Designing a minibinder against a rosid 14-3-3 protein

How does a small protein bind a surface that is both charged and greasy? The site considered here, on a 14-3-3 domain-containing protein from rosids, is built from helices that mix arginines and lysines with aromatic and aliphatic side chains. A binder has to cover nonpolar surface without leaving charged groups stripped of water and short of partners.

The target sequence is: MANFSKERGNCVYVAKLAEQAERYDEMVDAMKKVAKLDVELSVEERNLFSVGYKNVVGSRRASWRILSSIEQKEESKGNELNVKRIRDYRHKVELELKGDYYRYLAEFKAGNEKKEVADQSLKSYQVFDGAYTKTVES

The starting design, a two-helix minibinder of 65 residues, is: SDRRRALMGALDFGFDLIQFLDEALRNAEGEDDEEAERPLRQARHAVAQMIEIIFEALEEVDEDD

Structure prediction before any mutation:
């Protein structure tokens, strides 16, 4: 349908704007919509996916390190309630990282690697991608 | 806590490595260099398996805490 081509073009343009604005979560969200329209991504679309996910993963890794450091400080002080609070929040960040990581791996496999690895790994990764994807409401 | 720190450190290096391998693989694909692509794909696969193992171990550590 003509709407798929127009929607795809809009999503790619939004991803480029989000990249320039350094809003990488939105960049990745836009490229997820492109991936749902078609499994075959262009070189440009794959590059946008890779850049978006690289930055989201990097940012979340930095957050994860900060939370781990705060957790250790509270643990050394004996602040058990705060340790539990930080641990719960860090776990949310780890779940987001796991989801972003598996999505990144799936999109990288869209090319030649998808043919070779899909039969062996698709069942486990597809189950995780479909069942484990969480909506972050913030 | 020592176990969590070790796992998190390994995970951090794993993410860096897989992103480096992805860049190298994209460059090799752009040059149509199959002799580079093959070992890079094999290495990427091994790193992806390592990252998955580390994630599972981290989930077990969090459940015990």
């Amino acid at each position: 349908m003509a709407n798929f081509s127009k929607e795809r073009g809009n999503c790619v343009y939004v991803a480029k704007l989000a990249e320039q604005a350094e809003r990488y979560d939105e960049m990745v969200d836009a490229m997820k919509k492109v991936a749902k329209l078609d499994v075959e991504l262009s070189v440009e679309e794959r590059n946008l996916f890779s850049v978006g996910y690289k930055n989201v993963v990097g940012s979340r890794r930095a957050s994860w390190r900060i939370l781990s450091s705060i957790e250790q400080k509270e643990e050394s002080k004996g602040n058990e309630l705060n340790v539990k609070r930080i641990r719960d929040y860090r776990h949310k960040v780890e779940l987001e990282l796991k989801g972003d990581y598996y999505r990144y791996l799936a999109e990288f496999k869209a090319g030649n690697e998808k043919k070779e690895v899909a039969d062996q790994s698709l069942k486990s990764y597809q189950v995780f991608d479909g069942a484990y994807t969480k909506t972050v409401e913030s | 806590s020592d176990r969590r720190r070790a796992l998190m450190g390994a995970l951090d290096f794993g993410f860096d490595l897989i992103q480096f391998l992805d860049e190298a693989l994209r460059n090799a694909e752009g040059e149509d260099d199959e002799e580079a692509e093959r070992p890079l794909r094999q290495a990427r696969h091994a790193v992806a398996q390592m990252i998955e193992i580390i994630f599972e171990a981290l989930e077990e550590v969090d459940e015990d805490d």

All structures and effects described here come from computation, and none from experiment. Each round mutates the best design so far and is compared with it. Mutations are always in the binder.

Round 1 introduces L11M and F15V on the first helix, and predicted binding is weaker. In the starting design, L11 rests on target W64, while F15 lies against target V57, R61 and Y101. Valine has much less reach than phenylalanine, which may matter, but the variant cannot be placed reliably, so its contacts are unknown.

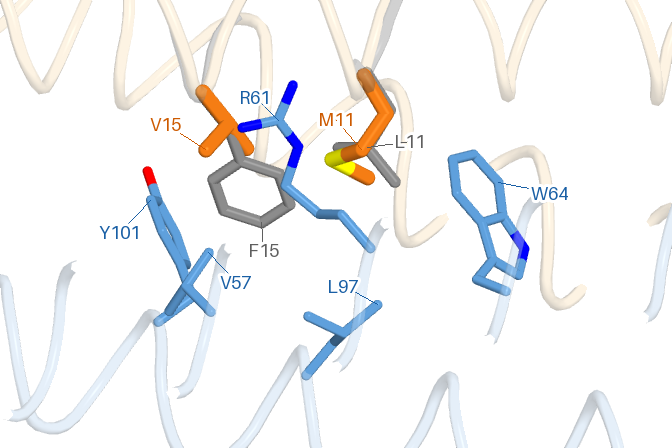
F15V and L11M laid onto the earlier pose near V57, R61, W64, L97 and Y101, with old side chains gray, new ones orange and target residues blue. Here and below, any dashes link polar atoms that lie close in one sampled model; the text goes by what most predictions agree on, which may be fewer bonds.

Round 2 combines L11I, D22Y and E56S, leaving predicted binding about the same. Binder D22 originally hydrogen bonds to target Y104 and touches F108, whereas binder E56 has no steady partner. The variant's pose is uncertain, so this is weak evidence that the substitutions are tolerated.

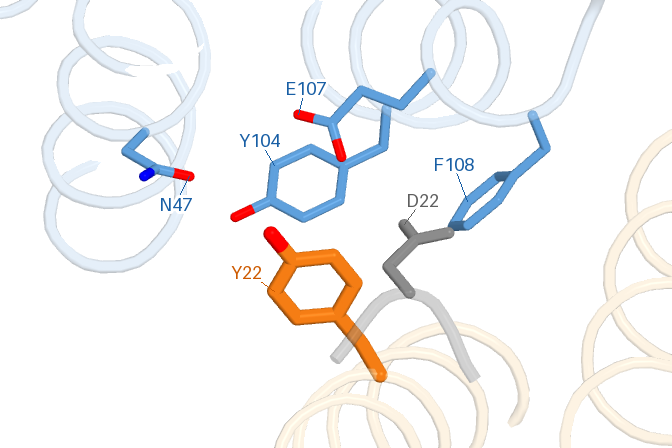
D22Y with target N47, Y104, E107 and F108.

In round 3, L11F, R44A and E59D make no appreciable difference to predicted binding. The binder shifts, and F11 meets target L97 where leucine met W64. On the second helix, A44 still touches target F108, but the shorter D59 only grazes target K98, losing the salt bridge. The starting design is retained.

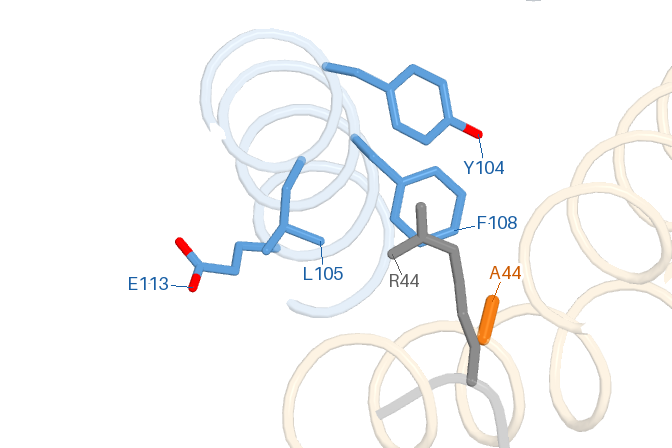
R44A with target Y104, L105, F108 and E113.

Round 4, with L11Y and E29V, gives a poorer predicted binder. Valine cannot reproduce the salt bridge from binder E29 to target R46, and tyrosine adds bulk and a hydroxyl where leucine met target W64. Either could be costly, but no dependable pose emerges to show it.

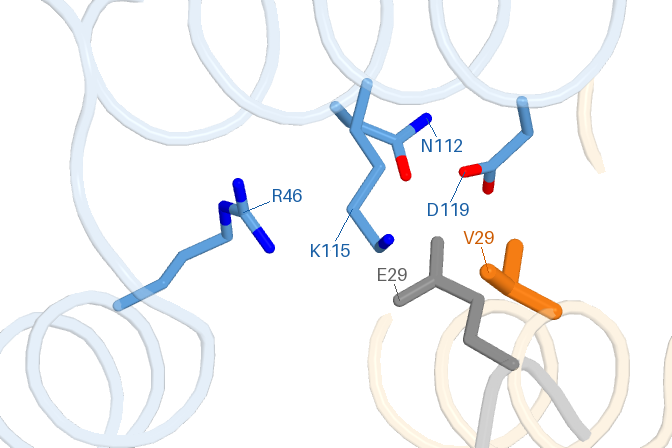
E29V with target R46, N112, K115 and D119.

Round 5 tries R26E and E59D, and predicted binding is essentially unchanged. Binder R26 had a hydrogen bond to target S50, and binder E59 its salt bridge to K98. In the shifted pose neither replacement has a steady partner, suggesting that these polar contacts contribute little to the starting design.

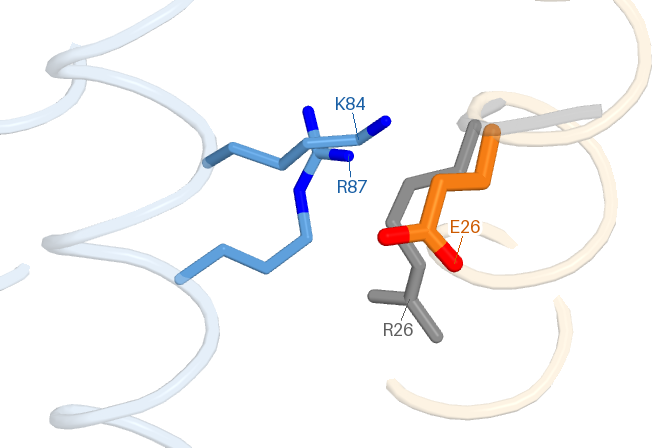
R26E with target K84 and R87, the old binder laid onto the new pose.

Round 6 brings Q19F and R26W to the first helix, and predicted binding is much stronger. Where Q19 touched only target K54, F19 nestles among Y53, K54, V57 and Y104. W26 exchanges the hydrogen bond to target S50 for packing against R46, S50 and F108. As the pose adjusts, binder R44 leaves target F108 and approaches the like-charged K109.

Rings can lie against other rings and against the hydrocarbon stems of lysine and arginine, so even a basic surface offers them a seat. That probably explains the gain, although the two mutations cannot be credited separately. Both are carried forward.

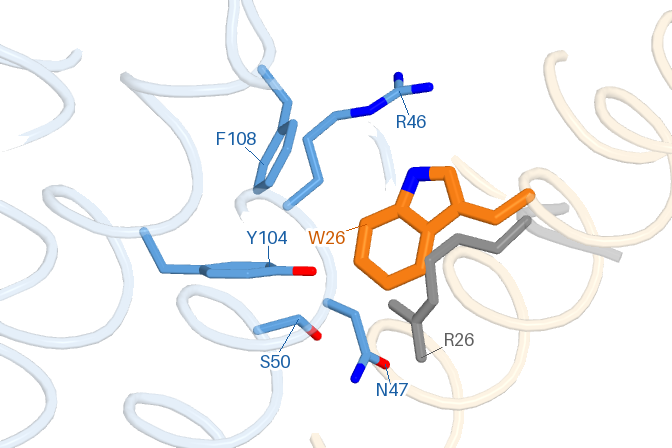
R26W with target R46, N47, S50, Y104 and F108.

In round 7, the combination of D12Y, F15W and R44Y is computed to be unfavorable. Y12 gives up salt bridges to target R61 and R65 in return for packing and hydrogen bonds to the target backbone. W15 reaches target D100 and Y104 but leaves R61, and Y44 touches target L105. The binder moves, and its W26 loses target S50 and F108 while gaining V43. The added rings apparently fail to repay the lost charge pairs and disturbed packing.

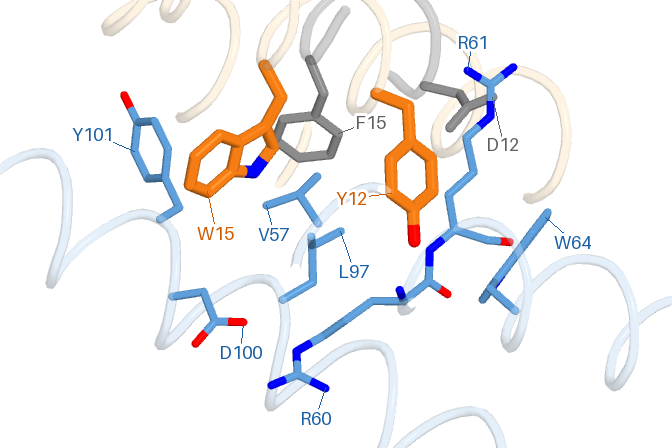
F15W and D12Y with target V57, R60, R61, W64, L97, D100 and Y101.

Round 8 makes E52A, E59D and D65E, yielding a better predicted binder. At the binder's C-terminus, D65 had no steady partner in the best design so far. The longer E65 forms salt bridges with target R87 and R90, despite lying near target E71. D59 preserves the bridge to target K98, and position 52 remains marginal. The pose also shifts, bringing binder L11 and L58 onto target W64. The new charge pairs are a plausible cause, though nothing isolates them. All three mutations are kept.

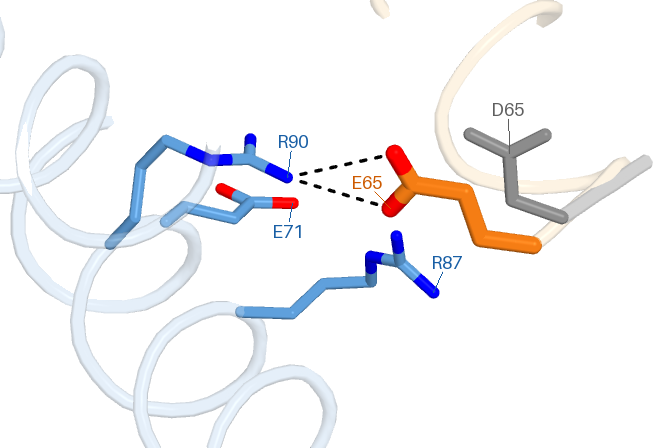
D65E with target E71, R87 and R90.

Round 9 tests R4A and M8G, which are computed to be about neutral. Removing binder R4 takes a positive charge away from target R90, while removing M8 sacrifices packing on target W64 and S68. Binder L11 and L58 also leave W64. Relief of repulsion may offset the lost packing, and the variant is set aside.

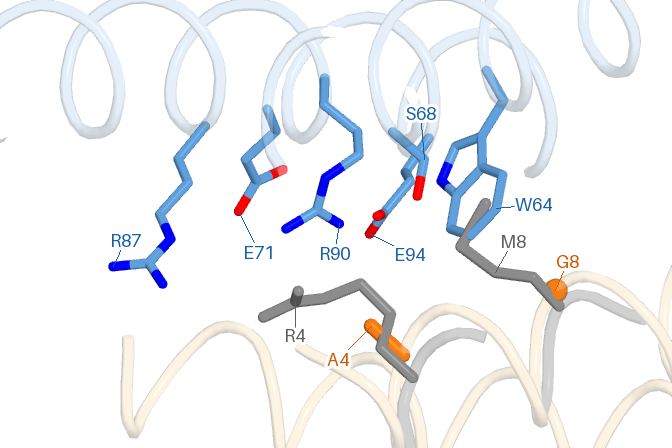
R4A and M8G with target W64, S68, E71, R87, R90 and E94.

With F15H, F19V and D59I in round 10, predicted binding is much weaker. These replace the rings flanking target V57 with a more polar ring and a small branched side chain, and remove the acid paired with target K98. Each is a plausible loss, but the model finds no trustworthy arrangement to inspect.

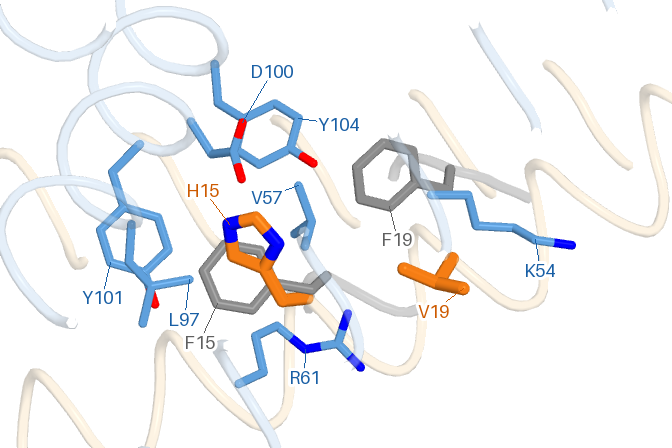
F15H and F19V with target K54, V57, R61, L97, D100, Y101 and Y104.

Round 11 introduces D16S, F19W and A52P, producing a far poorer predicted binder. S16 makes only a hydrogen bond to target R61, where aspartate made a salt bridge. W19 keeps target Y53 and K54 but loses V57 and Y104, so a larger ring need not fit better. P52 touches target Y102, though proline tends to distort a helix. In the shifted pose, binder E65 also loses its bridge to target R90.

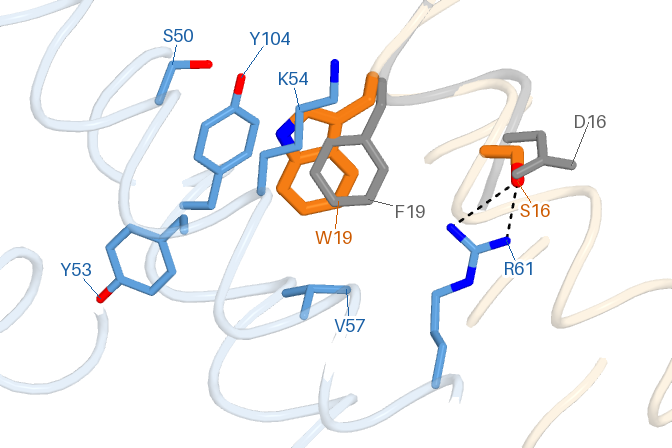
F19W and D16S with target S50, Y53, K54, V57, R61 and Y104, the old binder laid onto the new pose.

Round 12 pairs R4A with A48R, and predicted binding stays about level. R48 touches target L105, as alanine did, but sits near target K109, so one repulsion appears as the one with target R90 disappears. Binder R5, M8 and D12 gain packing on target W64, L97 and R61 respectively, while binder L11 and L58 leave W64.

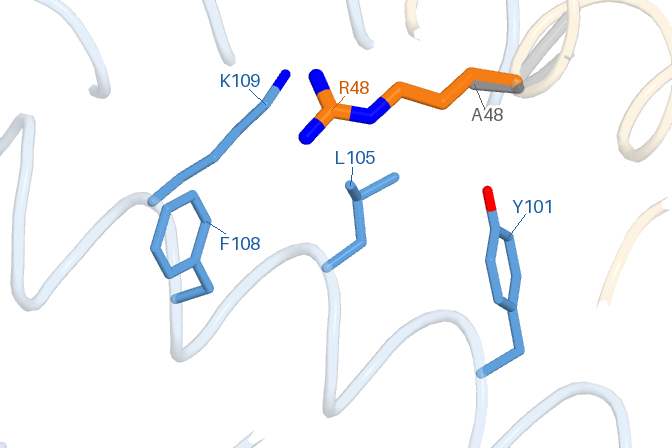
A48R with target Y101, L105, F108 and K109, the old binder laid onto the new pose.

In round 13, R5Y and F15A are computed to be strongly unfavorable. Y5 trades a hydrogen bond to target Q72 for packing on W64 and S68. Meanwhile A15 hardly reaches target R61 and abandons V57, L97 and Y101 altogether. Leaving this largely nonpolar patch uncovered is the likelier cause.

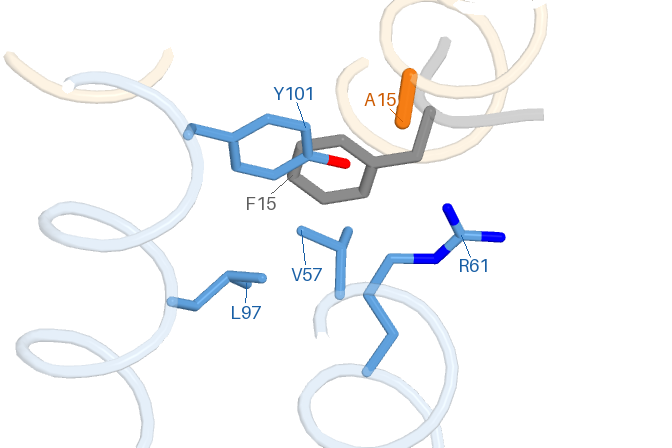
F15A with target V57, R61, L97 and Y101.

Round 14 applies M8R, F15L and D62A, and the result is a poorer predicted binder. L15 retains target V57, R61 and Y101, losing only L97. R8 stays on target W64 but brings positive charge to an already basic site, and A62 cannot keep aspartate's salt bridge to target R90. The pose shifts, and any of these changes could contribute.

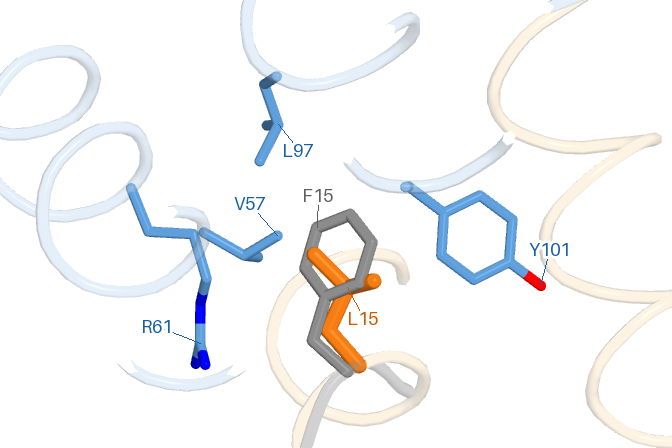
F15L with target V57, R61, L97 and Y101.

For F15V, F19G and R44A in round 15, predicted binding is far weaker. V15 holds target R61 and Y101 but loses V57 and L97, and G19 gives up all the packing of the phenyl ring. A44 still touches target F108. As the binder shifts, its W26 comes away from target R46 and S50. Hollowing out the middle of the first helix seems to unsettle contacts further along it.

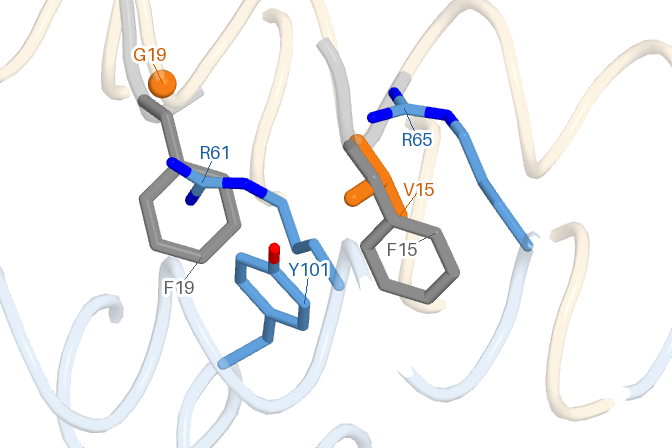
F15V and F19G with target R61, R65 and Y101, the old binder laid onto the new pose.

Round 16 combines R4A and F15L, and predicted binding is stronger. A4 sits on target W64, with no charge to oppose target R90. L15 covers target V57, R61 and Y101, and binder M8 takes over the contact with L97. Binder R5 gains target W64 and D12 packs on R61, while binder L11 and L58 leave W64.

Much of this rearrangement also occurs in round 12, so the contacts do not fully explain the gain. Both mutations have appeared before without benefit, a reminder that an outcome belongs to the whole combination. Here both are carried forward.

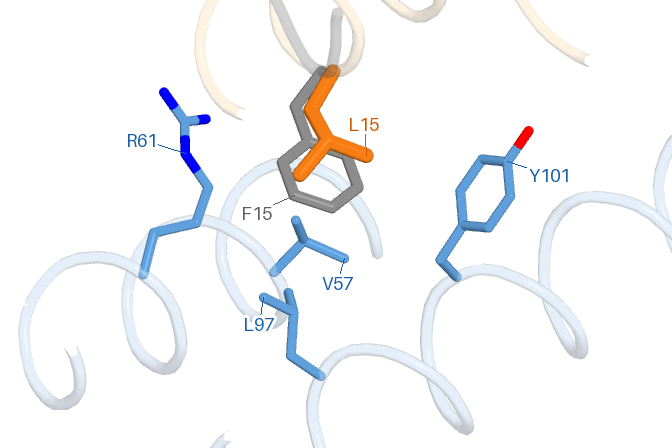
F15L with target V57, R61, L97 and Y101, the old binder laid onto the new pose.

In round 17, E31D and A48R are computed to have no clear effect. Binder position 31 has no steady target contact with either acid. R48 packs on target L105 and forms a salt bridge with E113, perhaps gaining little because pairing charges means paying to remove their water. Neither mutation is kept.

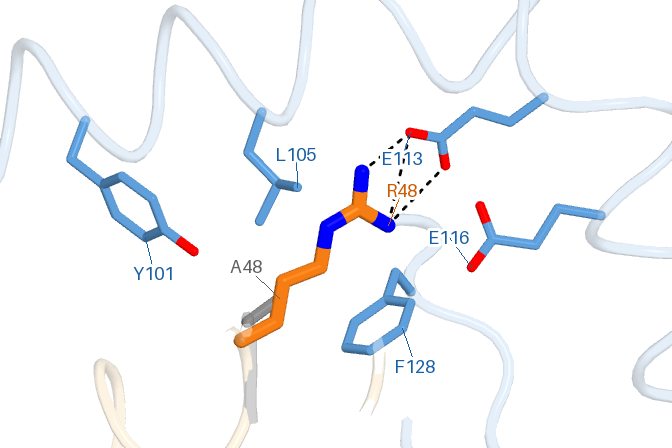
A48R with target Y101, L105, E113, E116 and F128.

Round 18 makes A4G and F19R, giving a much poorer predicted binder. G4 scarcely reaches target W64. R19 loses target Y53, V57 and Y104 and puts its positive charge beside K54. The pose shifts, and a new salt bridge from binder D62 to target R90 does not compensate. Lost ring packing together with repulsion is the most plausible reading.

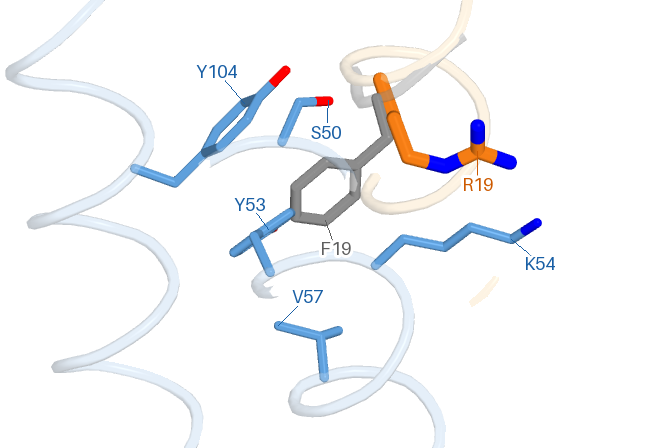
F19R with target S50, Y53, K54, V57 and Y104.

The best design overall comes from round 16 and carries R4A, F15L, Q19F, R26W, E52A, E59D and D65E. It is a far better predicted binder than the start, and its interface is modelled with confidence.

Its sequence is: SDRARALMGALDFGLDLIFFLDEALWNAEGEDDEEAERPLRQARHAVAQMIAIIFEALDEVDEDE

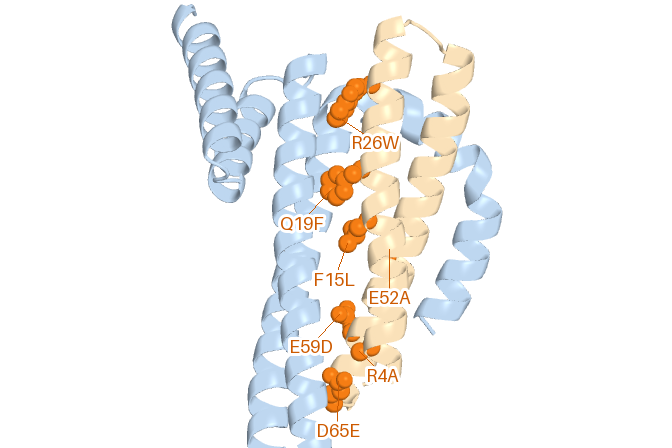
The final complex, with the target pale blue, the binder pale orange and side chains that differ from the start as orange spheres.

For this target, the predictions favor a nonpolar stripe along the binder's first helix. Position 19 does best with phenylalanine against target Y53, K54, V57 and Y104. Position 15 suits leucine or phenylalanine against target V57, R61 and Y101, and position 26 suits tryptophan beside target R46 and S50. Binder A4, R5 and M8 cover target W64, while binder I51 and F55 add packing on target Y101 from the second helix.

Around this core, the predictions favor acids facing the target's bases: binder D12 with R61 and R65, D16 with R61, E29 with R46, D59 with K98, and E65 with R90. They disfavor designs with small side chains at binder positions 15 or 19, tryptophan at either, or a positive charge facing target K54. Because every round changes several residues, these preferences remain inferences from combinations.